The target was a spermine/spermidine acetyltransferase from Bacilli, an enzyme that acetylates polyamines. The site lay mainly on loops, where aromatic and aliphatic side chains sat among lysines and arginines.

Target sequence: MSLSIRPVNADNWRAIIALEPKPEQAHLIEPNAVSMLESFFDRDLKWQCYGLYEGDVPVGFLMIGARDYIKRYIWLDRFMLDVAYQGDGRGQRFLEHIVAFISENFFVKTIKTSMKAENTHVKHLYKSVGFEATGTIDPEFDEEVWVYNVKKNRKRRR

The starting binder, a miniprotein of 80 residues: SNYTDEEVEALRERVRELIAELLEEIAKKVAEGTFGDNLPPGFDVQDFLRQMMRAAKSDDGEELKDAIEALEDIIELLEQ

Predicted complex (target, then binder):
Amino acid sequence: MSLSIRPVNADNWRAIIALEPKPEQAHLIEPNAVSMLESFFDRDLKWQCYGLYEGDVPVGFLMIGARDYIKRYIWLDRFMLDVAYQGDGRGQRFLEHIVAFISENFFVKTIKTSMKAENTHVKHLYKSVGFEATGTIDPEFDEEVWVYNVKKNRKRRR
Amino acid sequence: SNYTDEEVEALRERVRELIAELLEEIAKKVAEGTFGDNLPPGFDVQDFLRQMMRAAKSDDGEELKDAIEALEDIIELLEQ
């Protein structure tokens, strides 16, 4: 089954909002429906929502935005896989695909994300794809800022 | 700061010059019916221009240099 990233639309939004993380993860990320409503109402940050697919089956959700065209970065703000599709290296494979998708379709040099300092599993995942800690803390959310440098870590150089 | 007032103003002038060049190139591509063909699908031209217009008023030489680079890169993409 091929992996793909497709815009949320009238045909797929119900399937995507039905996706849920593991119960123990539910406090770490907004429900997908809430993220979609945030993207609809937040006109300044220009959030874009996508479904993550294995073949024609939606299995996850992605939200990116808050572009800075001067410093040429974009935020990866939400990324989740449904509980039934977690494990077996899927997180890494989708994150690799997400990085390639952003690198190829957006005018950016870096992809930013943030995570709690104690979340070692997420740090390991992002590091495995080529994200690096910046040493900066986002004071609004008390989270470590991590970056992927497109020119240094492009998948195609393999 | 690492820049004199004169250096900052020269950088602002360069940013304004590049914005004008970009607008001319956009107008040319629209007239040809080819606008958007070479731009990344996720590129938001209106938001890009708004951010560059704001940068043209900056007091920060590094920000001005970054804006110049972004403008040059977009113009180059349009020329392809």
């Amino acid at each position: 089954m091929s992996l793909s990233i497709r815009p949320v639309n009238a045909d797929n939004w119900r399937a995507i909002i039905a996706l849920e993380p593991k119960p123990e993860q539910a406090h770490l990320i907004e429900p997908n429906a809430v993220s979609m409503l945030e993207s609809f109402f937040d006109r300044d940050l220009k959030w874009q929502c996508y479904g993550l697919y294995e073949g024609d089956v939606p299995v996850g959700f992605l939200m990116i935005g808050a572009r800075d065209y001067i410093k040429r970065y974009i935020w990866l703000d939400r990324f989740m896989l449904d509980v039934a599709y977690q494990g077996d290296g899927r997180g890494q494979r989708f994150l690799e695909h997400i990085v390639a998708f952003i690198s190829e379709n957006f005018f950016v040099k870096t992809i930013k994300t943030s995570m709690k300092a104690e979340n070692t599993h997420v740090k390991h995942l992002y590091k495995s794809v080529g994200f690096e800690a910046t040493g900066t803390i986002d004071p609004e959310f008390d989270e470590e800022v991590w970056v992927y440098n497109v020119k240094k870590n492009r998948k195609r150089r393999r | 700061s690492n820049y004199t007032d004169e250096e900052v103003e020269a950088l602002r002038e360069r940013v304004r010059e590049l914005i004008a060049e970009l607008l001319e190139e956009i107008a040319k591509k629209v007239a040809e019916g080819t606008f958007g063909d070479n731009l990344p699908p996720g590129f938001d031209v209106q938001d890009f221009l708004r951010q560059m217009m704001r940068a043209a008023k900056s007091d920060d030489g590094e920000e001005l240099k970054d804006a110049i680079e972004a403008l040059e890169d977009i113009i180059e993409l349009l020329e392809q």

All structures and binding effects described here were computed, and none was measured. Substituted residues always belong to the binder, and each design was compared with the current lead, initially the starting binder.

## Design 1: positions 44 and 70

Leucine went in place of loop residue Asp44, whose backbone hydrogen-bonded to target Tyr69, and histidine in place of Ala70, which grazed target Tyr69, Arg72 and Phe107 from helix 3. Predicted affinity was far lower, and no reliable complex emerged. Histidine may have been too large for the space.

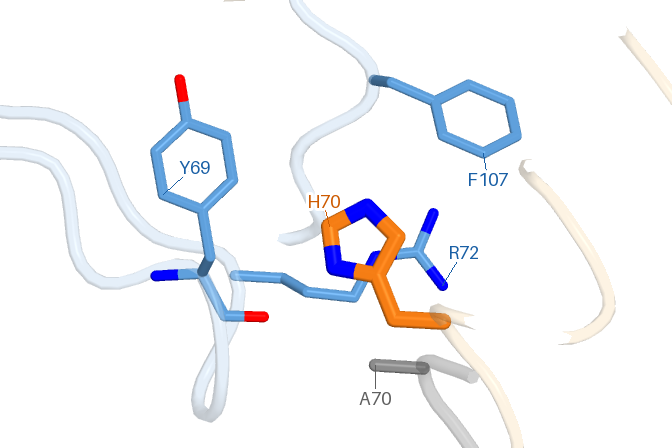
Histidine (orange) in place of Ala70 (gray), with target Tyr69, Arg72 and Phe107 (blue). Dashes in these pictures mark polar contacts in a single prediction; the text follows the consensus of the predictions, so the two can differ.

## Design 2: positions 41 and 70

Glycine in place of Pro41, which rested on target Asn105, accompanied leucine in place of Ala70, beside target Phe107. By the model, binding was much less likely, with no dependable placement of the binder. Crowding at 70 or a looser loop could have been responsible.

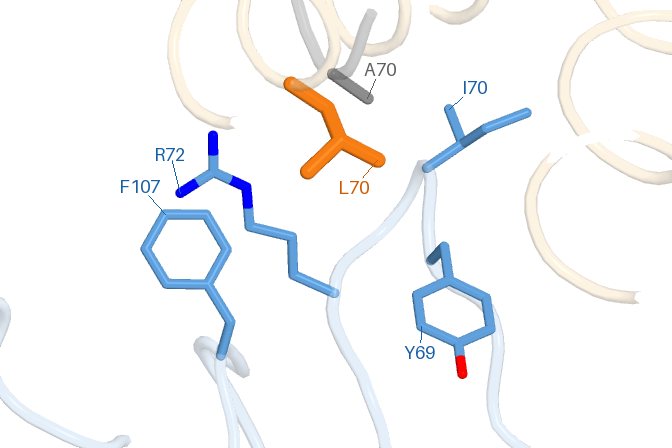
Leucine in place of Ala70, with target Tyr69, Ile70, Arg72 and Phe107.

## Design 3: positions 52 and 77

Lysine stood in place of Met52, which touched target Tyr69 and Ile70 from helix 2, and phenylalanine in place of Leu77, which met target Phe107 from helix 3. The design was predicted to bind far more weakly. Its binding mode was uncertain, but burying a charge against nonpolar groups would plausibly have been costly.

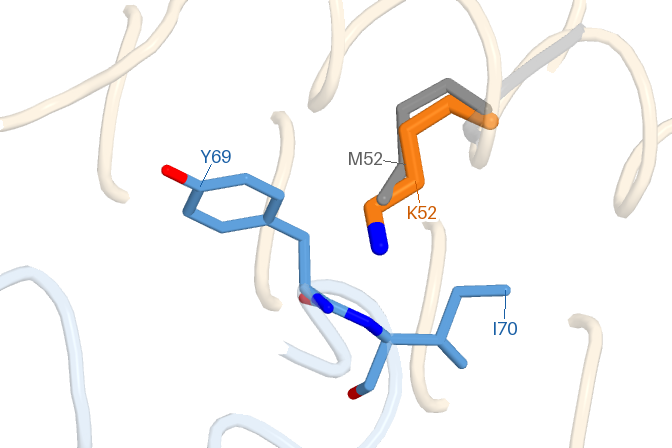
Lysine in place of Met52, overlaid on the earlier pose, with target Tyr69 and Ile70.

## Design 4: positions 41 and 63

This design had lysine in place of Pro41 and aspartate in place of helix 3's Glu63, residues that had contacted target Asn105 and Ile70, respectively. Predicted affinity hardly moved. Lys41 formed a backbone hydrogen bond with target Asn105, and Asp63 a salt bridge with target Lys71, perhaps offsetting lost packing.

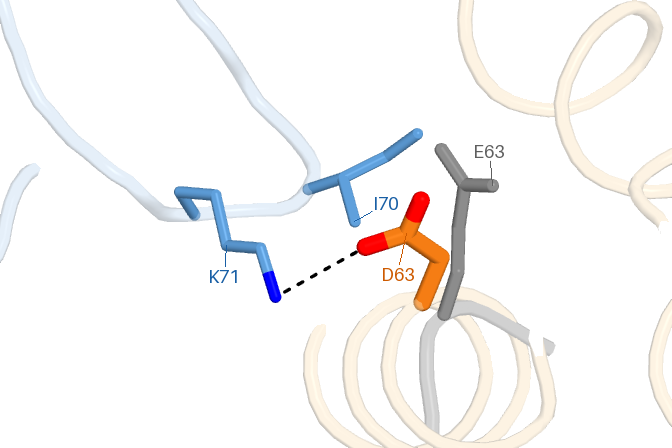
Aspartate in place of Glu63, with target Ile70 and Lys71.

## Design 5: positions 42 and 50

Asparagine went in place of loop residue Gly42, whose backbone bonded to that of target Asn105, and glutamine in place of Arg50, which had no steady partner from helix 2. The design was predicted to bind more tightly and became the current lead.

Asn42 kept the backbone bond, added hydrogen bonds to target Gln48, Tyr50 and Arg67, and lay against target Phe106. Gln50 remained unengaged, so filling this polar niche was the likelier cause, although neither substitution was tested alone.

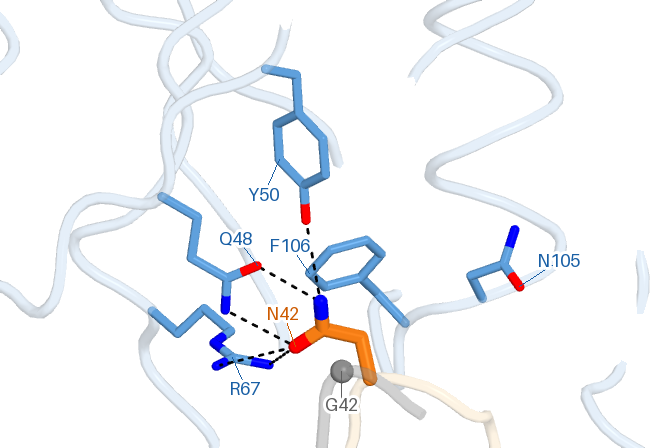
Asparagine in place of Gly42, with target Gln48, Tyr50, Arg67, Asn105 and Phe106.

## Design 6: positions 38 and 77

Glutamine in place of loop residue Asn38 came with tryptophan in place of Leu77. Neither old residue steadily touched the target in the current lead. Predicted affinity was lower. Gln38 reached target Arg157 and Trp77 brushed the same tail, but Pro40 left target Phe106 and Asn42 lost its bond to target Asn105, suggesting a displaced loop.

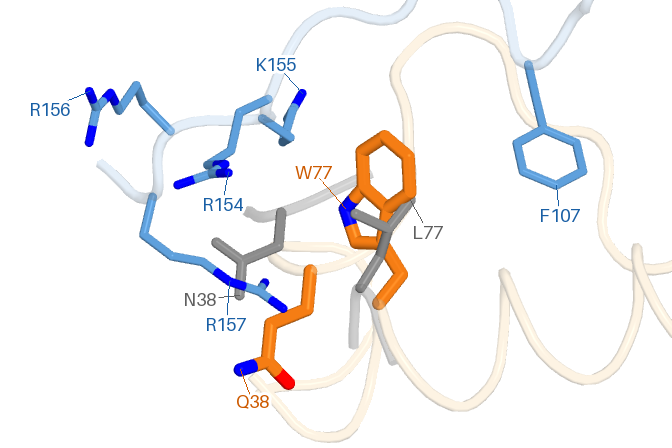
Tryptophan in place of Leu77 and glutamine in place of Asn38, with target Phe107, Lys155 and Arg157.

## Design 7: positions 43 and 73

Leucine stood in place of loop residue Phe43, which spanned target Tyr69 and Phe107, and asparagine in place of Asp73, helix 3's salt-bridge partner for target Arg72. The pair was expected to reduce affinity. Leu43 reached only Tyr69 and neutral Asn73 lost the bridge; either loss could have mattered.

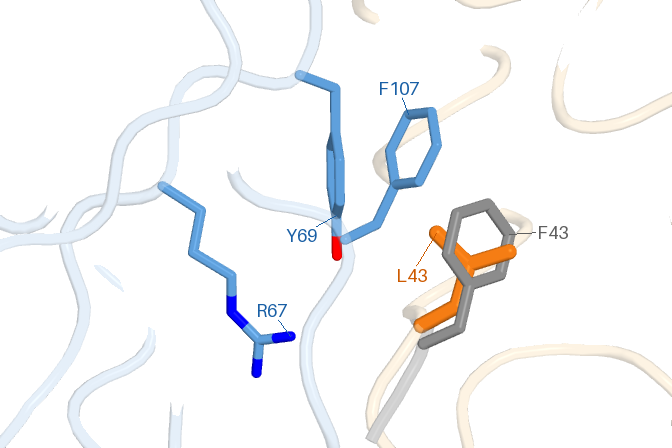
Leucine in place of Phe43, with target Arg67, Tyr69 and Phe107.

## Design 8: positions 38 and 42

Valine went in place of the unengaged Asn38, and serine in place of Asn42, which bonded to target Gln48, Tyr50 and Arg67. Weaker binding was predicted. Val38 found no partner, while Ser42 kept the backbone bonds but none from its side chain, probably being too short.

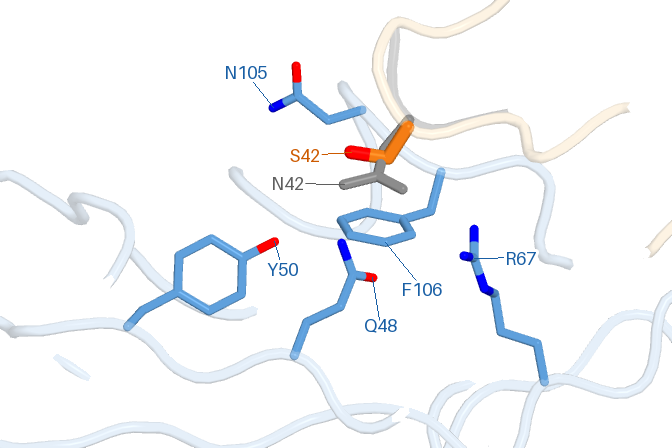
Serine in place of Asn42, with target Gln48, Tyr50 and Arg67.

## Design 9: positions 37 and 76

Glutamine in place of Asp37 in the loop and serine in place of Glu76 in helix 3 removed two acids without lasting target contacts. Predicted affinity was about the same. The replacements also stayed free, consistent with positions outside the interface.

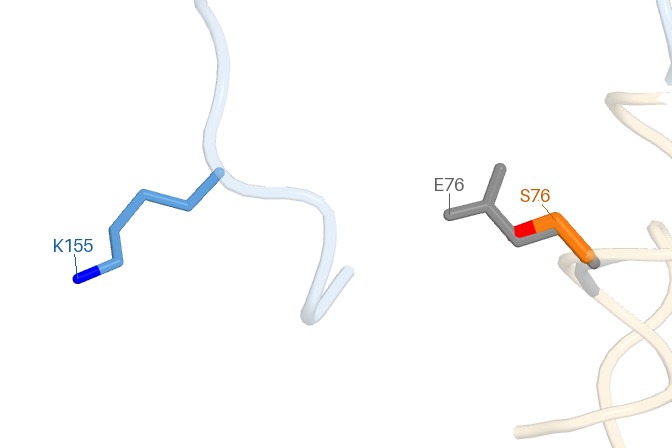
Serine in place of Glu76, with target Lys155.

## Design 10: positions 63 and 73

Valine in place of Glu63, which leaned on target Ile70, joined asparagine in place of Asp73, the partner of target Arg72. The model rated binding less likely. Val63 only grazed Ile70, the salt bridge vanished, and the loop lost contacts with target Asn105 and Phe106. As in design 7, the missing charge at 73 was a plausible cause.

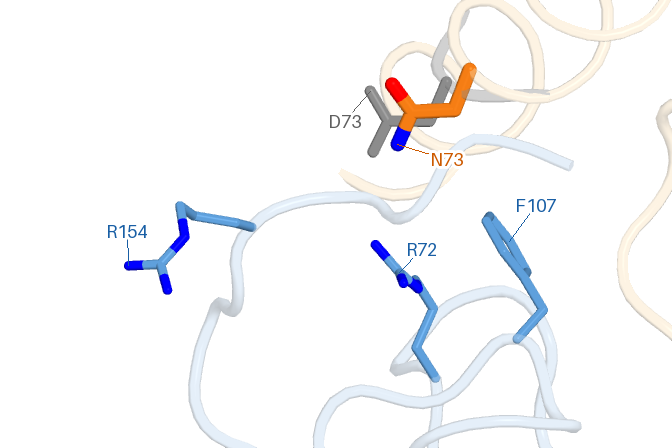
Asparagine in place of Asp73, with target Arg72 and Phe107.

## Design 11: positions 77 and 80

Tryptophan stood in place of Leu77 and glycine in place of the terminal Gln80, both previously without steady contacts. Predicted affinity fell. Trp77 met target Arg154 and Gly80 brushed target Arg157, but the loop lost the same contacts as in design 6, casting suspicion on the shared tryptophan.

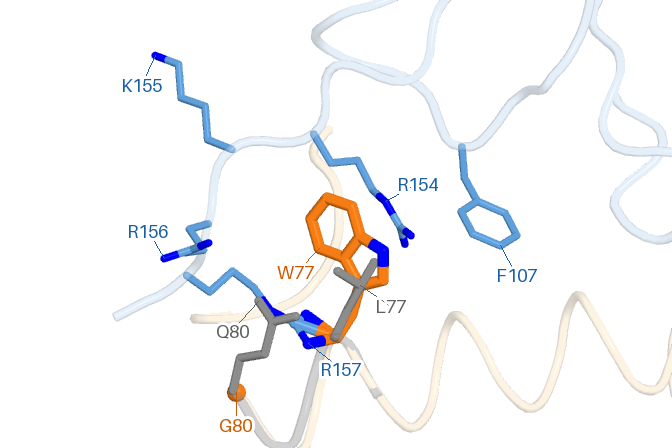
Tryptophan in place of Leu77 and glycine in place of Gln80, with target Arg154 and Arg157.

## Design 12: positions 73 and 77

Tryptophan went in place of Asp73, which contacted target Arg72 and Phe107, and tyrosine in place of the unengaged Leu77. Much weaker binding was predicted. Trp73 still touched Phe107 but could not form the salt bridge, and Tyr77 found no partner. Pro40 and Asn42 also lost contacts, so added bulk may have compounded the loss of charge.

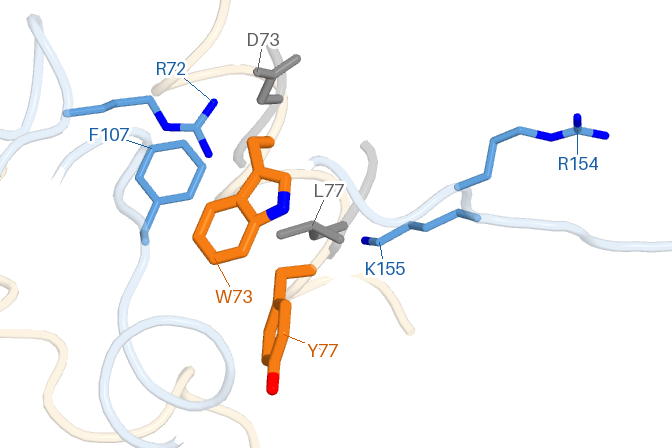
Tryptophan in place of Asp73 and tyrosine in place of Leu77, with target Arg72 and Phe107.

## Design 13: positions 48 and 69

This design had tryptophan in place of Phe48, which met target Tyr69 from helix 2, and leucine in place of Glu69, which paired with target Lys109 from helix 3. Predicted affinity held steady. Trp48 retained the aromatic contact while Leu69 lost the salt bridge, which was apparently dispensable or offset by new packing elsewhere.

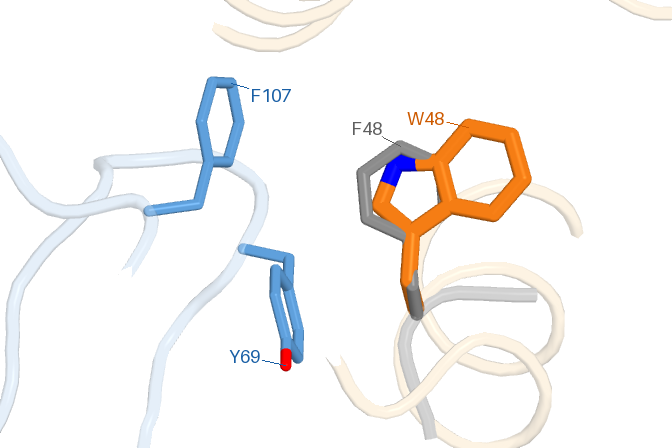
Tryptophan in place of Phe48, with target Tyr69 and Phe107.

## Design 14: positions 38 and 44

Glutamine in place of the unengaged Asn38 accompanied tryptophan in place of Asp44, whose backbone bonded to target Tyr69. Little change in affinity was expected. Trp44 kept that bond and lay against target Lys46, Gln48 and Arg67, but Gln51 lost its bond to Arg67, possibly cancelling the gain.

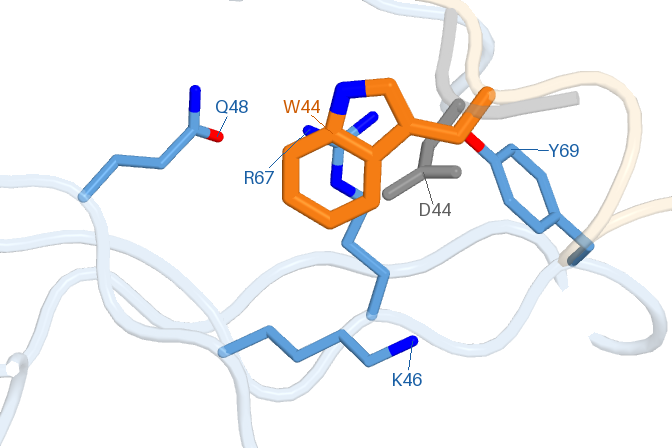
Tryptophan in place of Asp44, with target Lys46, Gln48, Arg67 and Tyr69.

## Design 15: positions 66 and 80

Tyrosine stood in place of Asp66, which touched target Ile70 from helix 3, and tryptophan in place of the free Gln80. The design was predicted to bind about as tightly. Tyr66 still met Ile70 and Trp80 stayed free, so the rings seemingly added little.

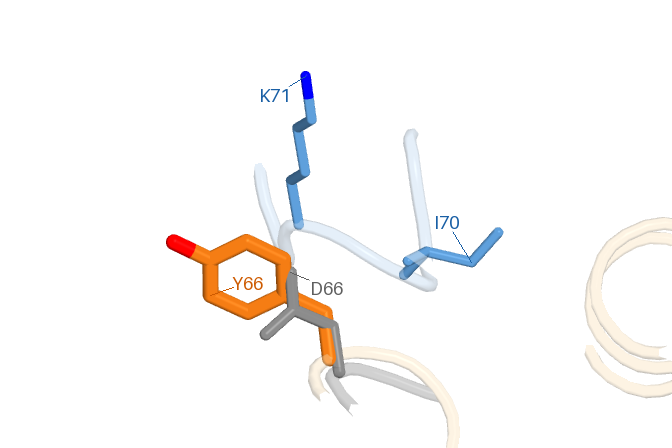
Tyrosine in place of Asp66, with target Ile70 and Lys71.

## Design 16: positions 67 and 73

Helix 3 received histidine in place of Ala67, which grazed target Ile70, and serine in place of Asp73, which paired with target Arg72. Predicted affinity was lower. His67 settled against Ile70, but the extra packing apparently could not replace the lost salt bridge.

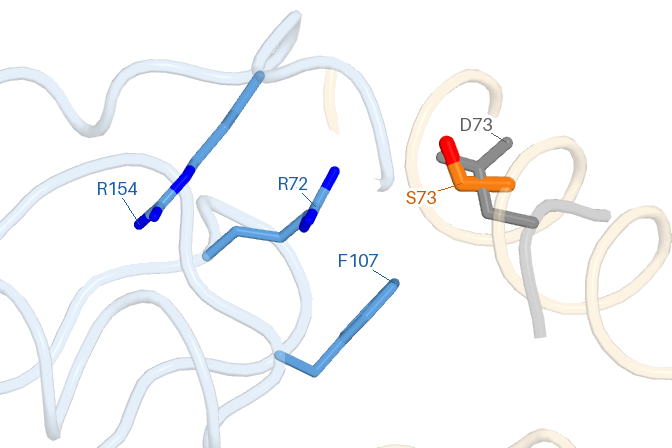
Serine in place of Asp73, with target Arg72 and Phe107.

## Design 17: positions 42 and 63

Glutamine went in place of Asn42, which bonded to target Gln48, Tyr50 and Arg67, and threonine in place of Glu63, which rested on target Ile70. The substitutions were expected to enhance affinity, and this design became the current lead.

Gln42 kept both backbone bonds but only one side-chain partner, target Gln48, and packed against target Asn105 as well as Phe106. Thr63 scarcely reached Ile70, while Phe48 regained target Phe107. Glutamine's extra methylene may have improved the fit, though threonine's share could not be separated.

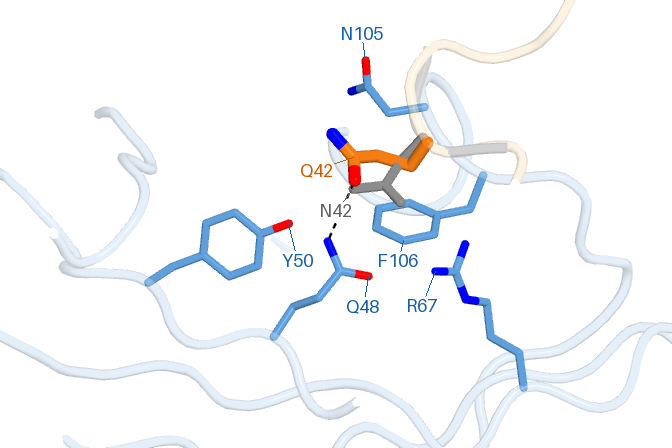
Glutamine in place of Asn42, with target Gln48, Tyr50, Arg67, Asn105 and Phe106.

## Design 18: positions 71 and 77

Lysine in place of Leu71 and methionine in place of Leu77 changed two helix 3 residues lacking steady target contacts. The design was predicted to bind more weakly. Met77 reached target Phe107, but Phe48 lost that ring and Met52 left target Tyr69. Lysine may also have disturbed the binder's own packing.

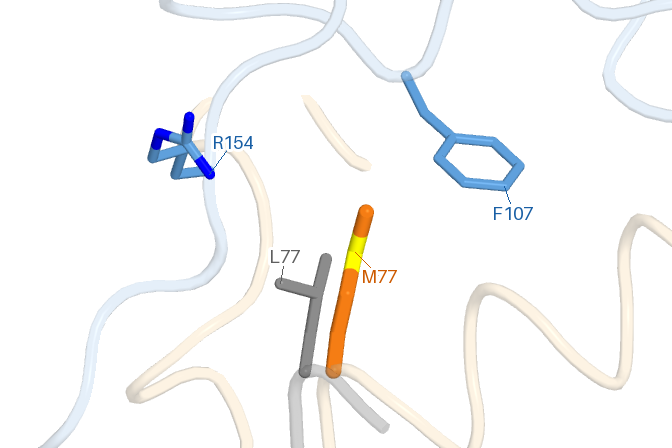
Methionine in place of Leu77, with target Phe107 and Arg154.

## What the predictions favored

Design 17 was the best overall, predicted to bind far more tightly than the starting binder. It carried glutamine in place of both Gly42 and Arg50, and threonine in place of Glu63.

Final sequence: SNYTDEEVEALRERVRELIAELLEEIAKKVAEGTFGDNLPPQFDVQDFLQQMMRAAKSDDGETLKDAIEALEDIIELLEQ

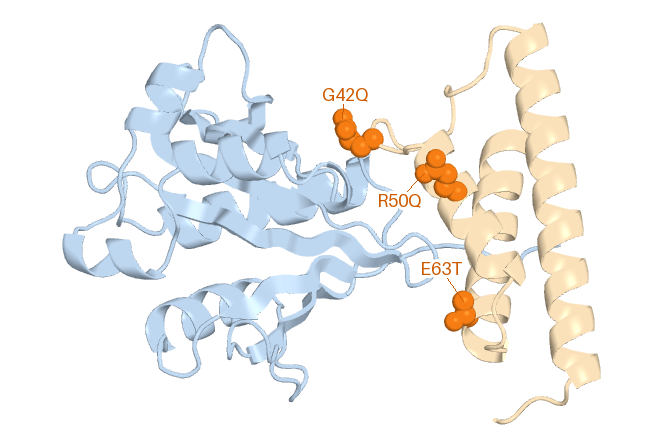
The final complex, with the target pale blue, the binder pale orange and side chains differing from the start as orange spheres.

The predictions favored nonpolar cover for target Tyr69, Ile70, Phe106 and Phe107, supplied by binder Pro40, Phe43, Phe48, Met52, Ala55 and Ile74. They also favored an amide at binder position 42 long enough to reach target Gln48, and aspartate at 73 facing target Arg72. Binder positions 37, 48, 66, 69 and 76 tolerated the changes tried.

Because substitutions came in pairs, the cautions remained inferences. Predicted affinity fell whenever binder Asp73 or Leu77 was replaced or Ala70 enlarged, and in the single designs with leucine at 43 or lysine at 52 or 71. The model favored keeping the binder's loop seated on target Asn105 and Phe106 over reaching for the target's basic tail with bulky side chains.